The surface covered by this nanobody was a short helix and the strands beside it, on a Fis family transcriptional regulator from Pseudoalteromonas. Every structure was computed and every verdict on binding was drawn from those models, with nothing measured.

The target sequence, possibly one domain of the protein, was: MTKTEKRLDNALRKVLTTACENIKDVHRDFSHLTHTINLKKPDNTLQVTCFFIDDFALAQANCQQQLPSIERELIEQLRVMGIKPQSINFLVA

The starting nanobody was: EVQLLESGGGEVQPGGSLRLSCAASGFTFSNYFDSWYRQAPGKQREWVSSISSDGQTLYAESVKGRFTISRDNAKNTLYLQMSSLRAEDTAVYYCAKYVFPEVGGKRILLEYWGQGTLVTVKP

Folding the sequences together gives this model.
């Protein structure tokens, strides 16, 4: 891993940790998120997966338009890095 | 596959009542989340009400106290009892069923939708 790739990786992890904490403050049934990225092609390879604690939590979040709110938080936090996620998926933990 | 068919729409005067039905057929799931949505002309589809397989109910603020969601498990049919109807309730109403199959060791949410039934509340 190059020095530039390590700096990107560290910055990304900080940004996503902050986003996760902000999401949890607003959406109590949100569990956690994970990501994958190709650090050699970061502009179009970031995938984020968000997890809710159970089936009902995810269904309720979907019905009550929480998912677009979570997507906006992720996009806004990532904007400072100039990275747009290729995908944001929602699953049950 | 699950198939959903709405019925019970029609024209009604303000303050009137209607009951919508959504008959489900095909595969059955023990854990599901049934919902009504609506879409008025020129607007985005909006959530109205939901009922879980264990009977928990949820309502959008705009319909709380006026609409009642219920389910007849023997008939595999979802209902929406609408009362005190207003002009702003005019929309095509859709039922949806969310189910949570396991795929690759993960539980995902799948959605099934009906074709819709029109409710018109006259001015």
């Amino acid at each position: 891993m190059t020095k530039t790739e390590k700096r990107l990786d560290n910055a990304l992890r900080k940004v996503l940790t902050t986003a996760c904490e902000n999401i949890k403050d607003v959406h109590r049934d949100f569990s956690h998120l994970t990501h994958t990225i190709n650090l050699k092609k970061p502009d179009n390879t970031l995938q984020v997966t968000c997890f809710f604690i159970d089936d009902f939590a995810l269904a309720q979040a979907n019905c009550q338009q929480q998912l677009p709110s979570i997507e906006r938080e992720l996009i806004e936090q990532l904007r400072v890095m100039g990275i747009k996620p290729q995908s944001i998926n929602f699953l049950v933990a | 596959e699950v198939q959903l068919l709405e019925s019970g729409g029609g024209e009604v005067q303000p303050g009137g009542s209607l009951r919508l039905s959504c008959a489900a057929s095909g595969f059955t799931f023990s854990n599901y989340f049934d919902s009504w949505y609506r879409q008025a002309p020129g607007k985005q589809r909006e959530w109205v009400s939901s009922i879980s397989s264990d009977g928990q109910t949820l309502y959008a603020e705009s319909v709380k106290g006026r609409f009642t969601i219920s389910r007849d498990n023997a008939k595999n049919t979802l209902y929406l009892q609408m009362s005190s109807l207003r002009a702003e309730d005019t929309a095509v109403y859709y039922c949806a069923k969310y189910v949570f199959p396991e795929v690759g060791g993960k539980r995902i949410l799948l959605e099934y939708w009906g074709q819709g039934t029109l409710v018109t509340v006259k001015p």

Numbering ran sequentially along each chain, without an antibody scheme. On the helix, the binder's Phe33, Trp47, Ser52, Gln56 and Leu58 covered a face running from target Phe56 to Gln64. The binder's Asn31, Phe100 and Arg107 met target Asp55, while its Tyr98 and Glu111 hydrogen-bonded to target Asn62. The CDR3 loop also reached the target's strands at Leu91 and Val92. Each round began from the best design so far, the incumbent.

Round one changed serine 50 to aspartate and arginine 107 to methionine, and the variant was predicted to bind more weakly. Ser50 had grazed target Cys63, and Arg107 had formed a salt bridge with target Asp55. The variant could not be placed reliably, so neither replacement could be singled out.

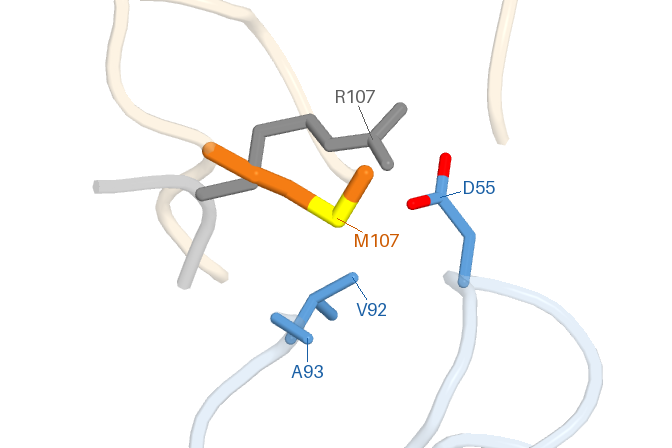
Arginine 107 to methionine, overlaid on the earlier pose, with the old side chain gray, the new one orange and target Asp55, Val92 and Ala93 blue. The close-ups each come from a single predicted structure, whose polar contacts are dashed; the text counts only contacts that most of the models share.

Round two changed glutamine 56 to arginine, in CDR2. This design was predicted to bind far more tightly and became the incumbent. Both side chains lay against target Phe56, but now the binder's Leu58 did too. Arginine's flat, charged tip suits an aromatic face, which may have helped enclose the ring.

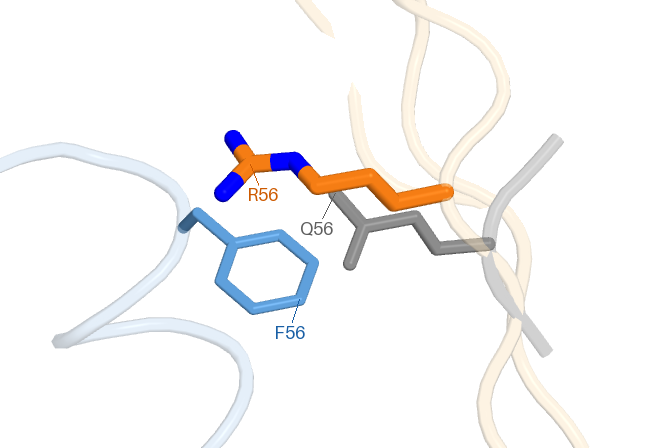
Glutamine 56 to arginine, beside target Phe56.

Round three took aspartate 54 to serine and glutamate 111 to aspartate, and predicted binding was much weaker. Position 54 had no stable contact either way. The shorter acid at 111 lost the hydrogen bond to target Asn62, and the binder's Tyr98 lost its packing against target Ala59 and Asn62. That suggested a problem of reach, though the replacements were not separated.

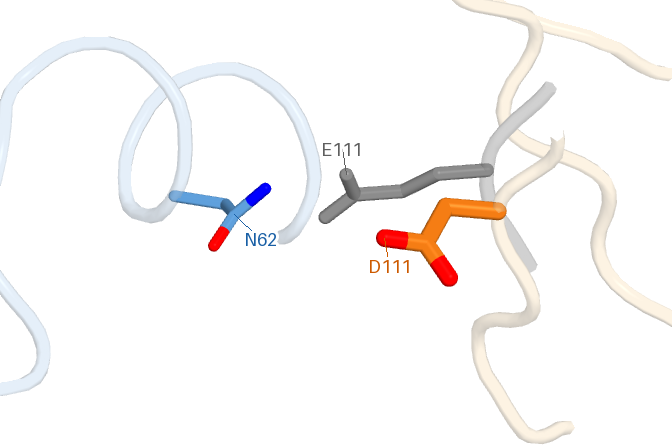
Glutamate 111 to aspartate, with target Asn62.

Round four combined arginine 56 to tyrosine with tyrosine 98 to glutamine, giving a design expected to bind more weakly. Despite its ring, Tyr56 did not settle against target Phe56. Gln98 still hydrogen-bonded to target Asn62 but no longer fitted closely against it or Cys63. Either loss could have mattered.

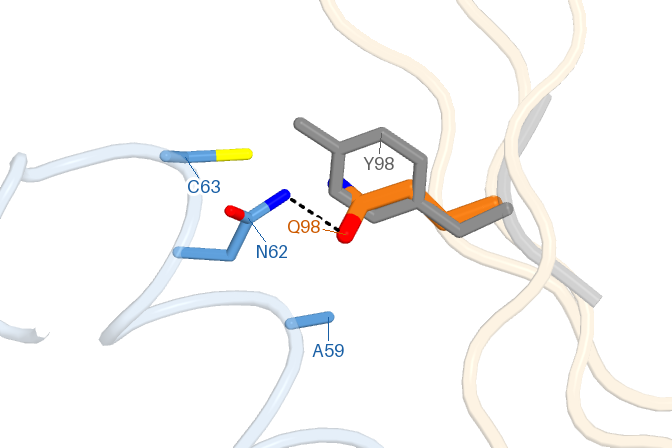
Tyrosine 98 to glutamine, with target Ala59, Asn62 and Cys63.

In round five, glutamate 111 to asparagine made modelled binding far weaker. The hydrogen bond to target Asn62 disappeared, along with the packing of the binder's Tyr98 against that residue. Asparagine can form hydrogen bonds, but it probably lacked the length or charge needed here.

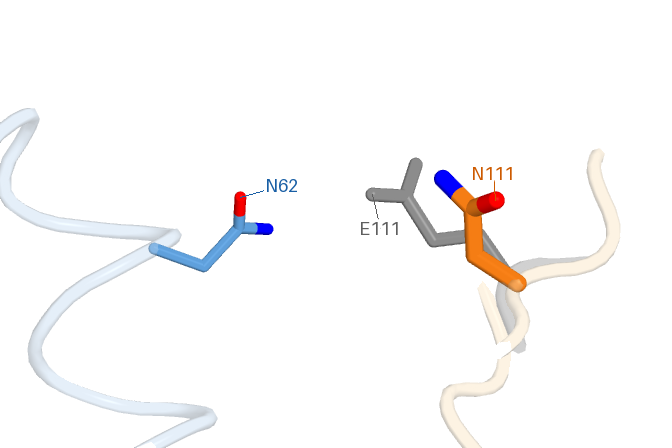
Glutamate 111 to asparagine, with target Asn62.

Round six changed lysine 106 to histidine, in CDR3. The variant was predicted to bind more tightly and was carried forward. Lysine had rested on target Leu91, whereas histidine reached Phe51 as well, and the binder's Leu109 gained contact with target Asn62. A compact ring plausibly suited this hydrophobic patch better than a charged chain.

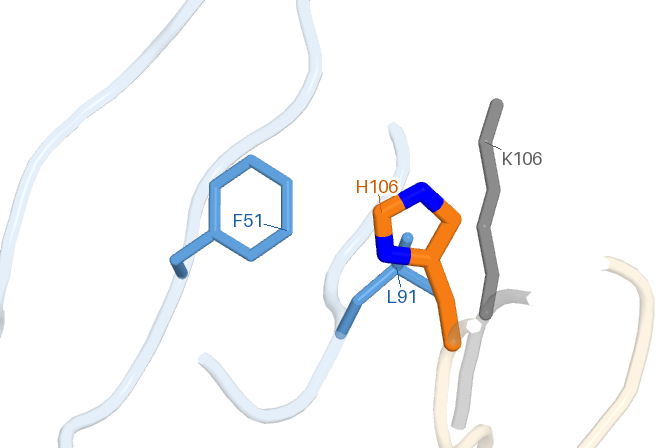
Lysine 106 to histidine, with target Phe51 and Leu91.

Round seven took isoleucine 108 to glycine, and computed binding weakened sharply. Isoleucine had leaned on target Leu91, while glycine only skimmed that strand. The pose moved, and the binder's Tyr98 and Leu109 lost their packing against target Asn62, suggesting that the branched side chain had braced the loop.

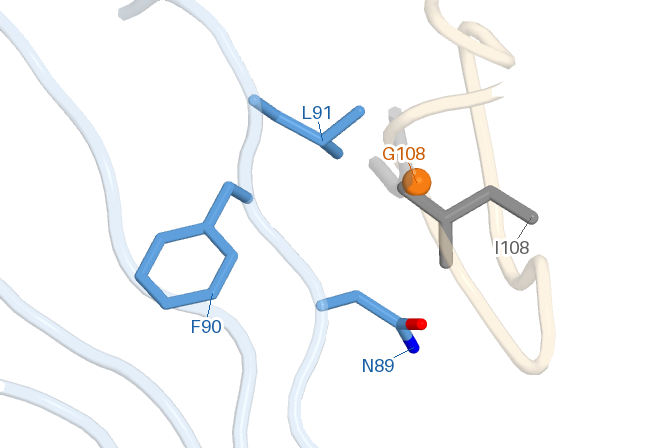
Isoleucine 108 to glycine, with the old binder overlaid on the new pose near target Asn89, Phe90 and Leu91.

Round eight paired arginine 56 to threonine with histidine 106 to proline. The result was predicted to bind far more weakly. The old residues had covered target Phe56, Phe51 and Leu91, but no dependable arrangement emerged for the variant, leaving the cause unresolved.

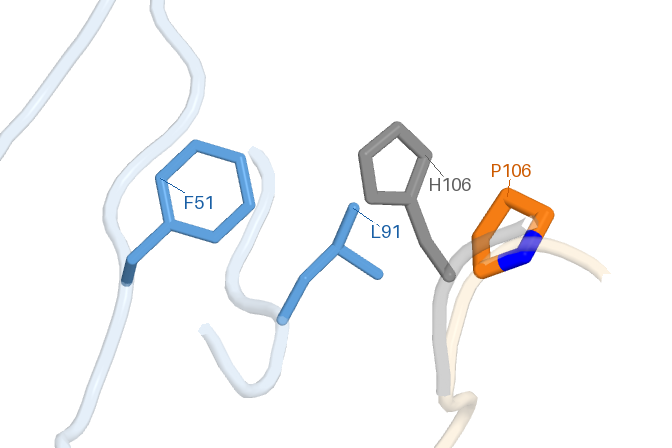
Histidine 106 to proline, with target Phe51 and Leu91.

In round nine, tyrosine 98 to valine left predicted binding essentially unchanged, and the incumbent stayed. Tyrosine had spanned target Ala59, Asn62 and Cys63, with a hydrogen bond to Asn62, while valine merely brushed Ala59 and Asn62. The contacts did not explain why this cost so little.

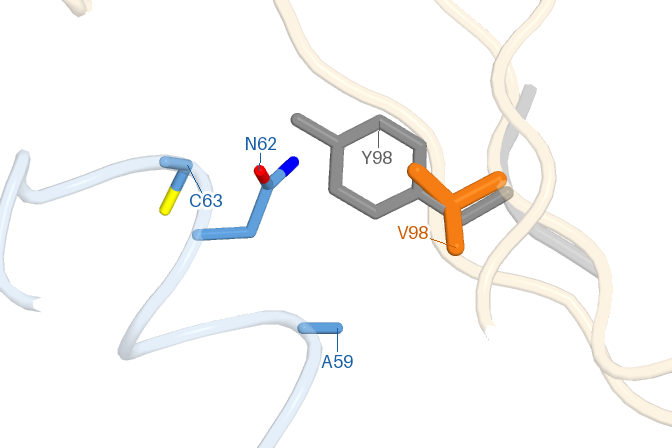
Tyrosine 98 to valine, with target Ala59, Asn62 and Cys63.

Round ten changed asparagine 31 to arginine and histidine 106 to glycine. This design was expected to bind more tightly and took over as incumbent. In CDR1, a hydrogen bond to target Asp55 became a salt bridge. Gly106 gave up target Phe51 and only grazed Leu91 and Val92. Charge pairing was a plausible benefit, as was freedom for the loop to turn, but the gain belonged to the pair.

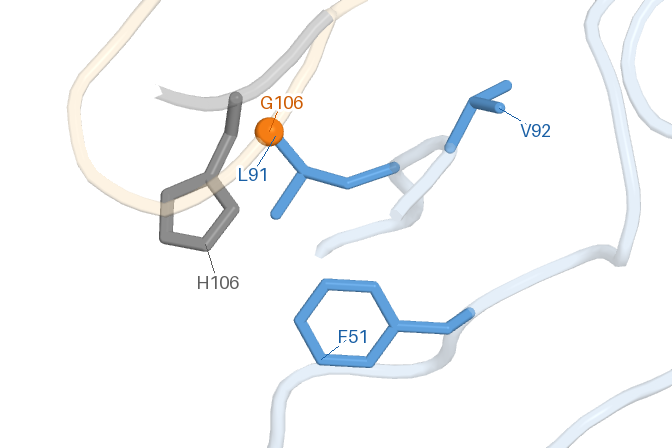
Histidine 106 to glycine, with target Phe51, Leu91 and Val92.

Round eleven took tyrosine 98 to leucine, and the variant was predicted to bind much more weakly. Leucine stayed against target Ala59 and Asn62 but lost Cys63 and the hydrogen bond. The binder's Trp47 also left target Gln64, and its Leu109 left target Ala59. Since valine had been tolerated without that bond, leucine's shape may have disturbed the surrounding fit.

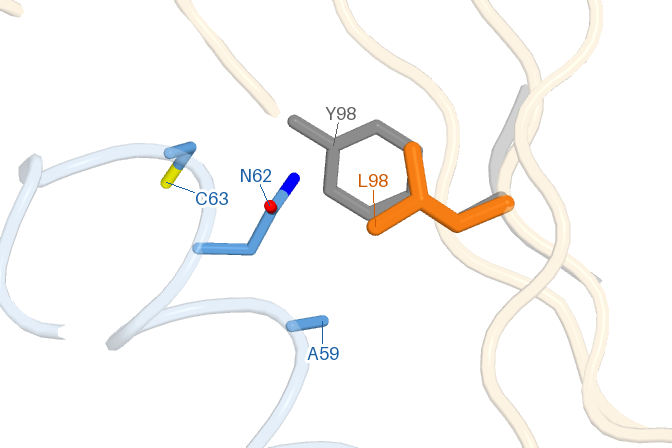
Tyrosine 98 to leucine, with target Ala59, Asn62 and Cys63.

Round twelve joined glycine 105 to isoleucine with glutamate 111 to tyrosine, and modelled binding fell steeply. Gly105 had been at the edge of target Phe51, and isoleucine now lay against target Leu91. Tyr111, however, held no lasting contact, so the added hydrophobic surface came alongside a lost bond to target Asn62.

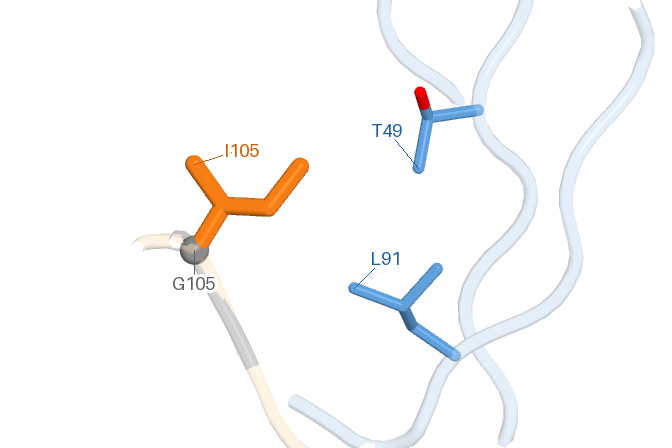
Glycine 105 to isoleucine, with target Thr49 and Leu91.

In round thirteen, glutamate 111 to histidine gave a design computed to bind far more weakly. Histidine made only glancing contact with target Asn62, and the binder's Tyr98 again lost its packing there. A polar ring apparently could not stand in for a carboxylate on a flexible arm.

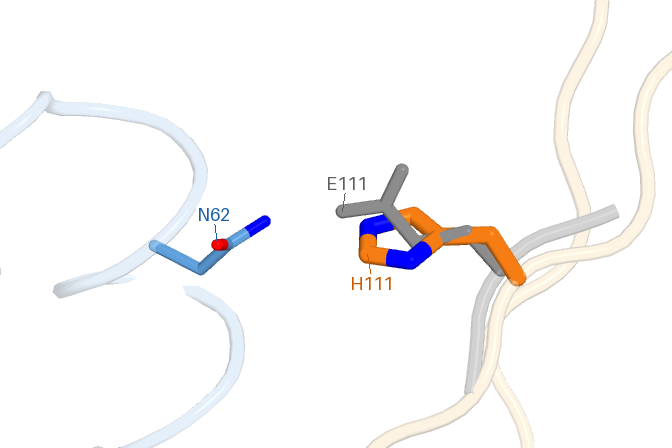
Glutamate 111 to histidine, with target Asn62.

Round fourteen changed arginine 31 to tyrosine, with much weaker binding predicted. The salt bridge to target Asp55 dwindled to a faint touch, and the binder shifted. Its Phe100 gained target Leu58, but its Trp47 and Tyr98 lost contacts along the helix. Bulk seemed a poor substitute for positive charge.

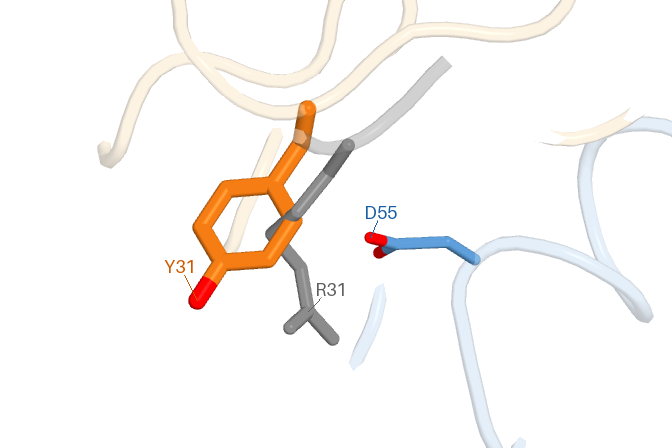
Arginine 31 to tyrosine, with target Asp55.

Round fifteen took serine 50 to isoleucine and arginine 56 to asparagine, and the variant was predicted to bind more weakly. Ile50 pressed against target Cys63, which serine had hardly reached, but the binder's Phe33 lost that same partner. Asn56 failed to hold target Phe56. Crowding at one site or shortening at the other could have been responsible.

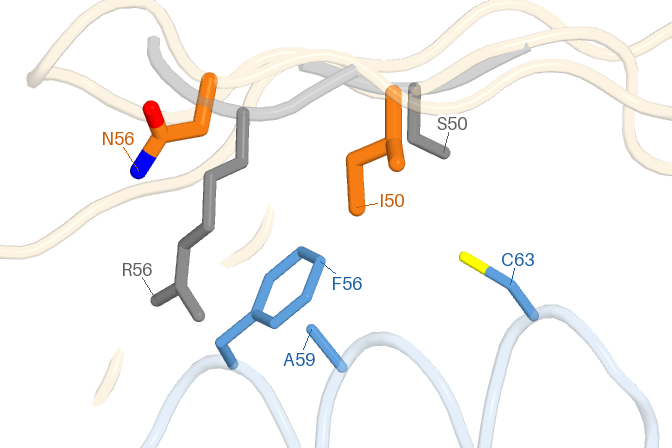
Serine 50 to isoleucine and arginine 56 to asparagine, with target Phe56, Ala59 and Cys63.

In round sixteen, phenylalanine 33 to isoleucine greatly weakened expected binding. The ring had stretched across target Phe56, Ala59 and Cys63, whereas isoleucine reached only Asp55 and Phe56. New contacts appeared elsewhere, but the binder's Tyr98 lost target Asn62 and its Trp47 lost target Gln64. The broad ring had probably seated the binder across successive helical turns.

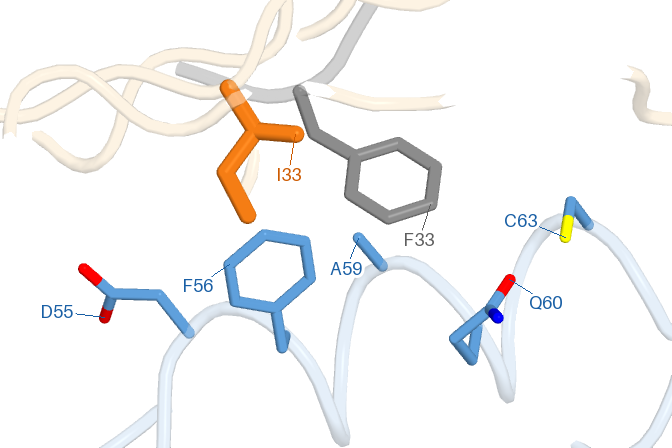
Phenylalanine 33 to isoleucine, with target Asp55, Phe56, Ala59, Gln60 and Cys63.

Round seventeen changed arginine 31 to glycine, and the design was predicted to bind far more weakly. Glycine had no persistent target contact, and a new one between the binder's Phe100 and target Val92 did not compensate. With both a large and a tiny neutral residue faring poorly, the salt bridge to target Asp55 looked like the missing feature.

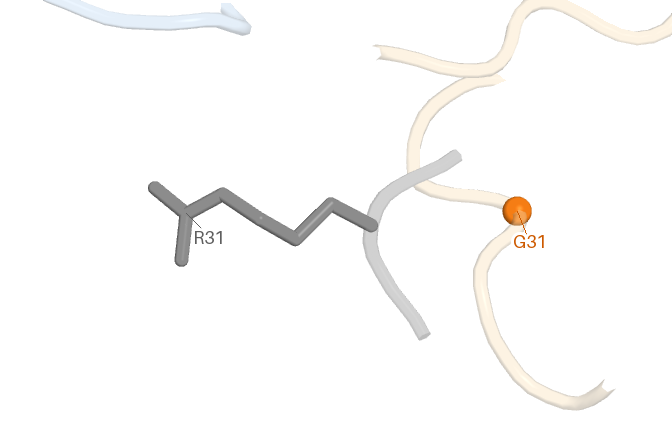
Arginine 31 to glycine, with the old binder overlaid on the new pose.

The best design overall came from round ten and was predicted to bind far more tightly than the start, with a confidently modelled interface. Its net replacements were asparagine 31 to arginine, glutamine 56 to arginine and lysine 106 to glycine.

Its sequence was: EVQLLESGGGEVQPGGSLRLSCAASGFTFSRYFDSWYRQAPGKQREWVSSISSDGRTLYAESVKGRFTISRDNAKNTLYLQMSSLRAEDTAVYYCAKYVFPEVGGGRILLEYWGQGTLVTVKP

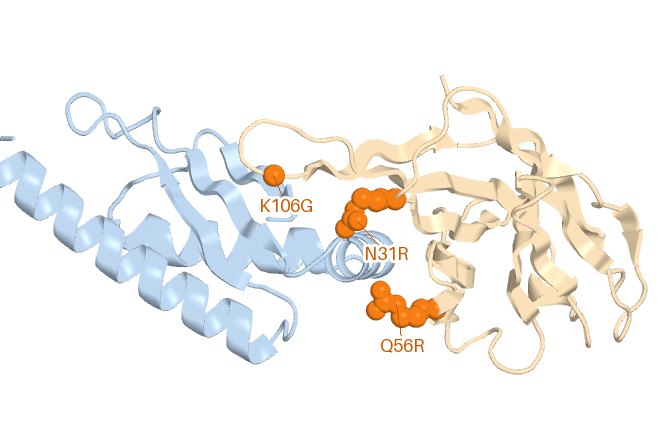
The final complex, with the target pale blue, the binder pale orange and the side chains that differ from the start as orange spheres.

What, then, did this target want? The predictions favored a binder that held the helix with long polar side chains and a broad aromatic ring. That meant arginine at 31 for target Asp55, glutamate at 111 for target Asn62, arginine at 56 against target Phe56, and phenylalanine at 33 along the helical face. The binder's Trp47, Leu58, Arg107 and Leu109 also contributed contacts, though none was tested alone.

Near the strands, the predictions preferred histidine to lysine at binder position 106 and accepted glycine there alongside Arg31. They favored isoleucine over glycine at 108, although it was not among the final design's steady contacts. Position 98 accepted tyrosine or valine, but not leucine. The changes to avoid were removing the charge at 31, shortening glutamate 111 or giving it a ring, and trading the ring at 33 for a branched chain. Every design that gave up Arg56 was also predicted to bind more weakly, though each carried a second replacement.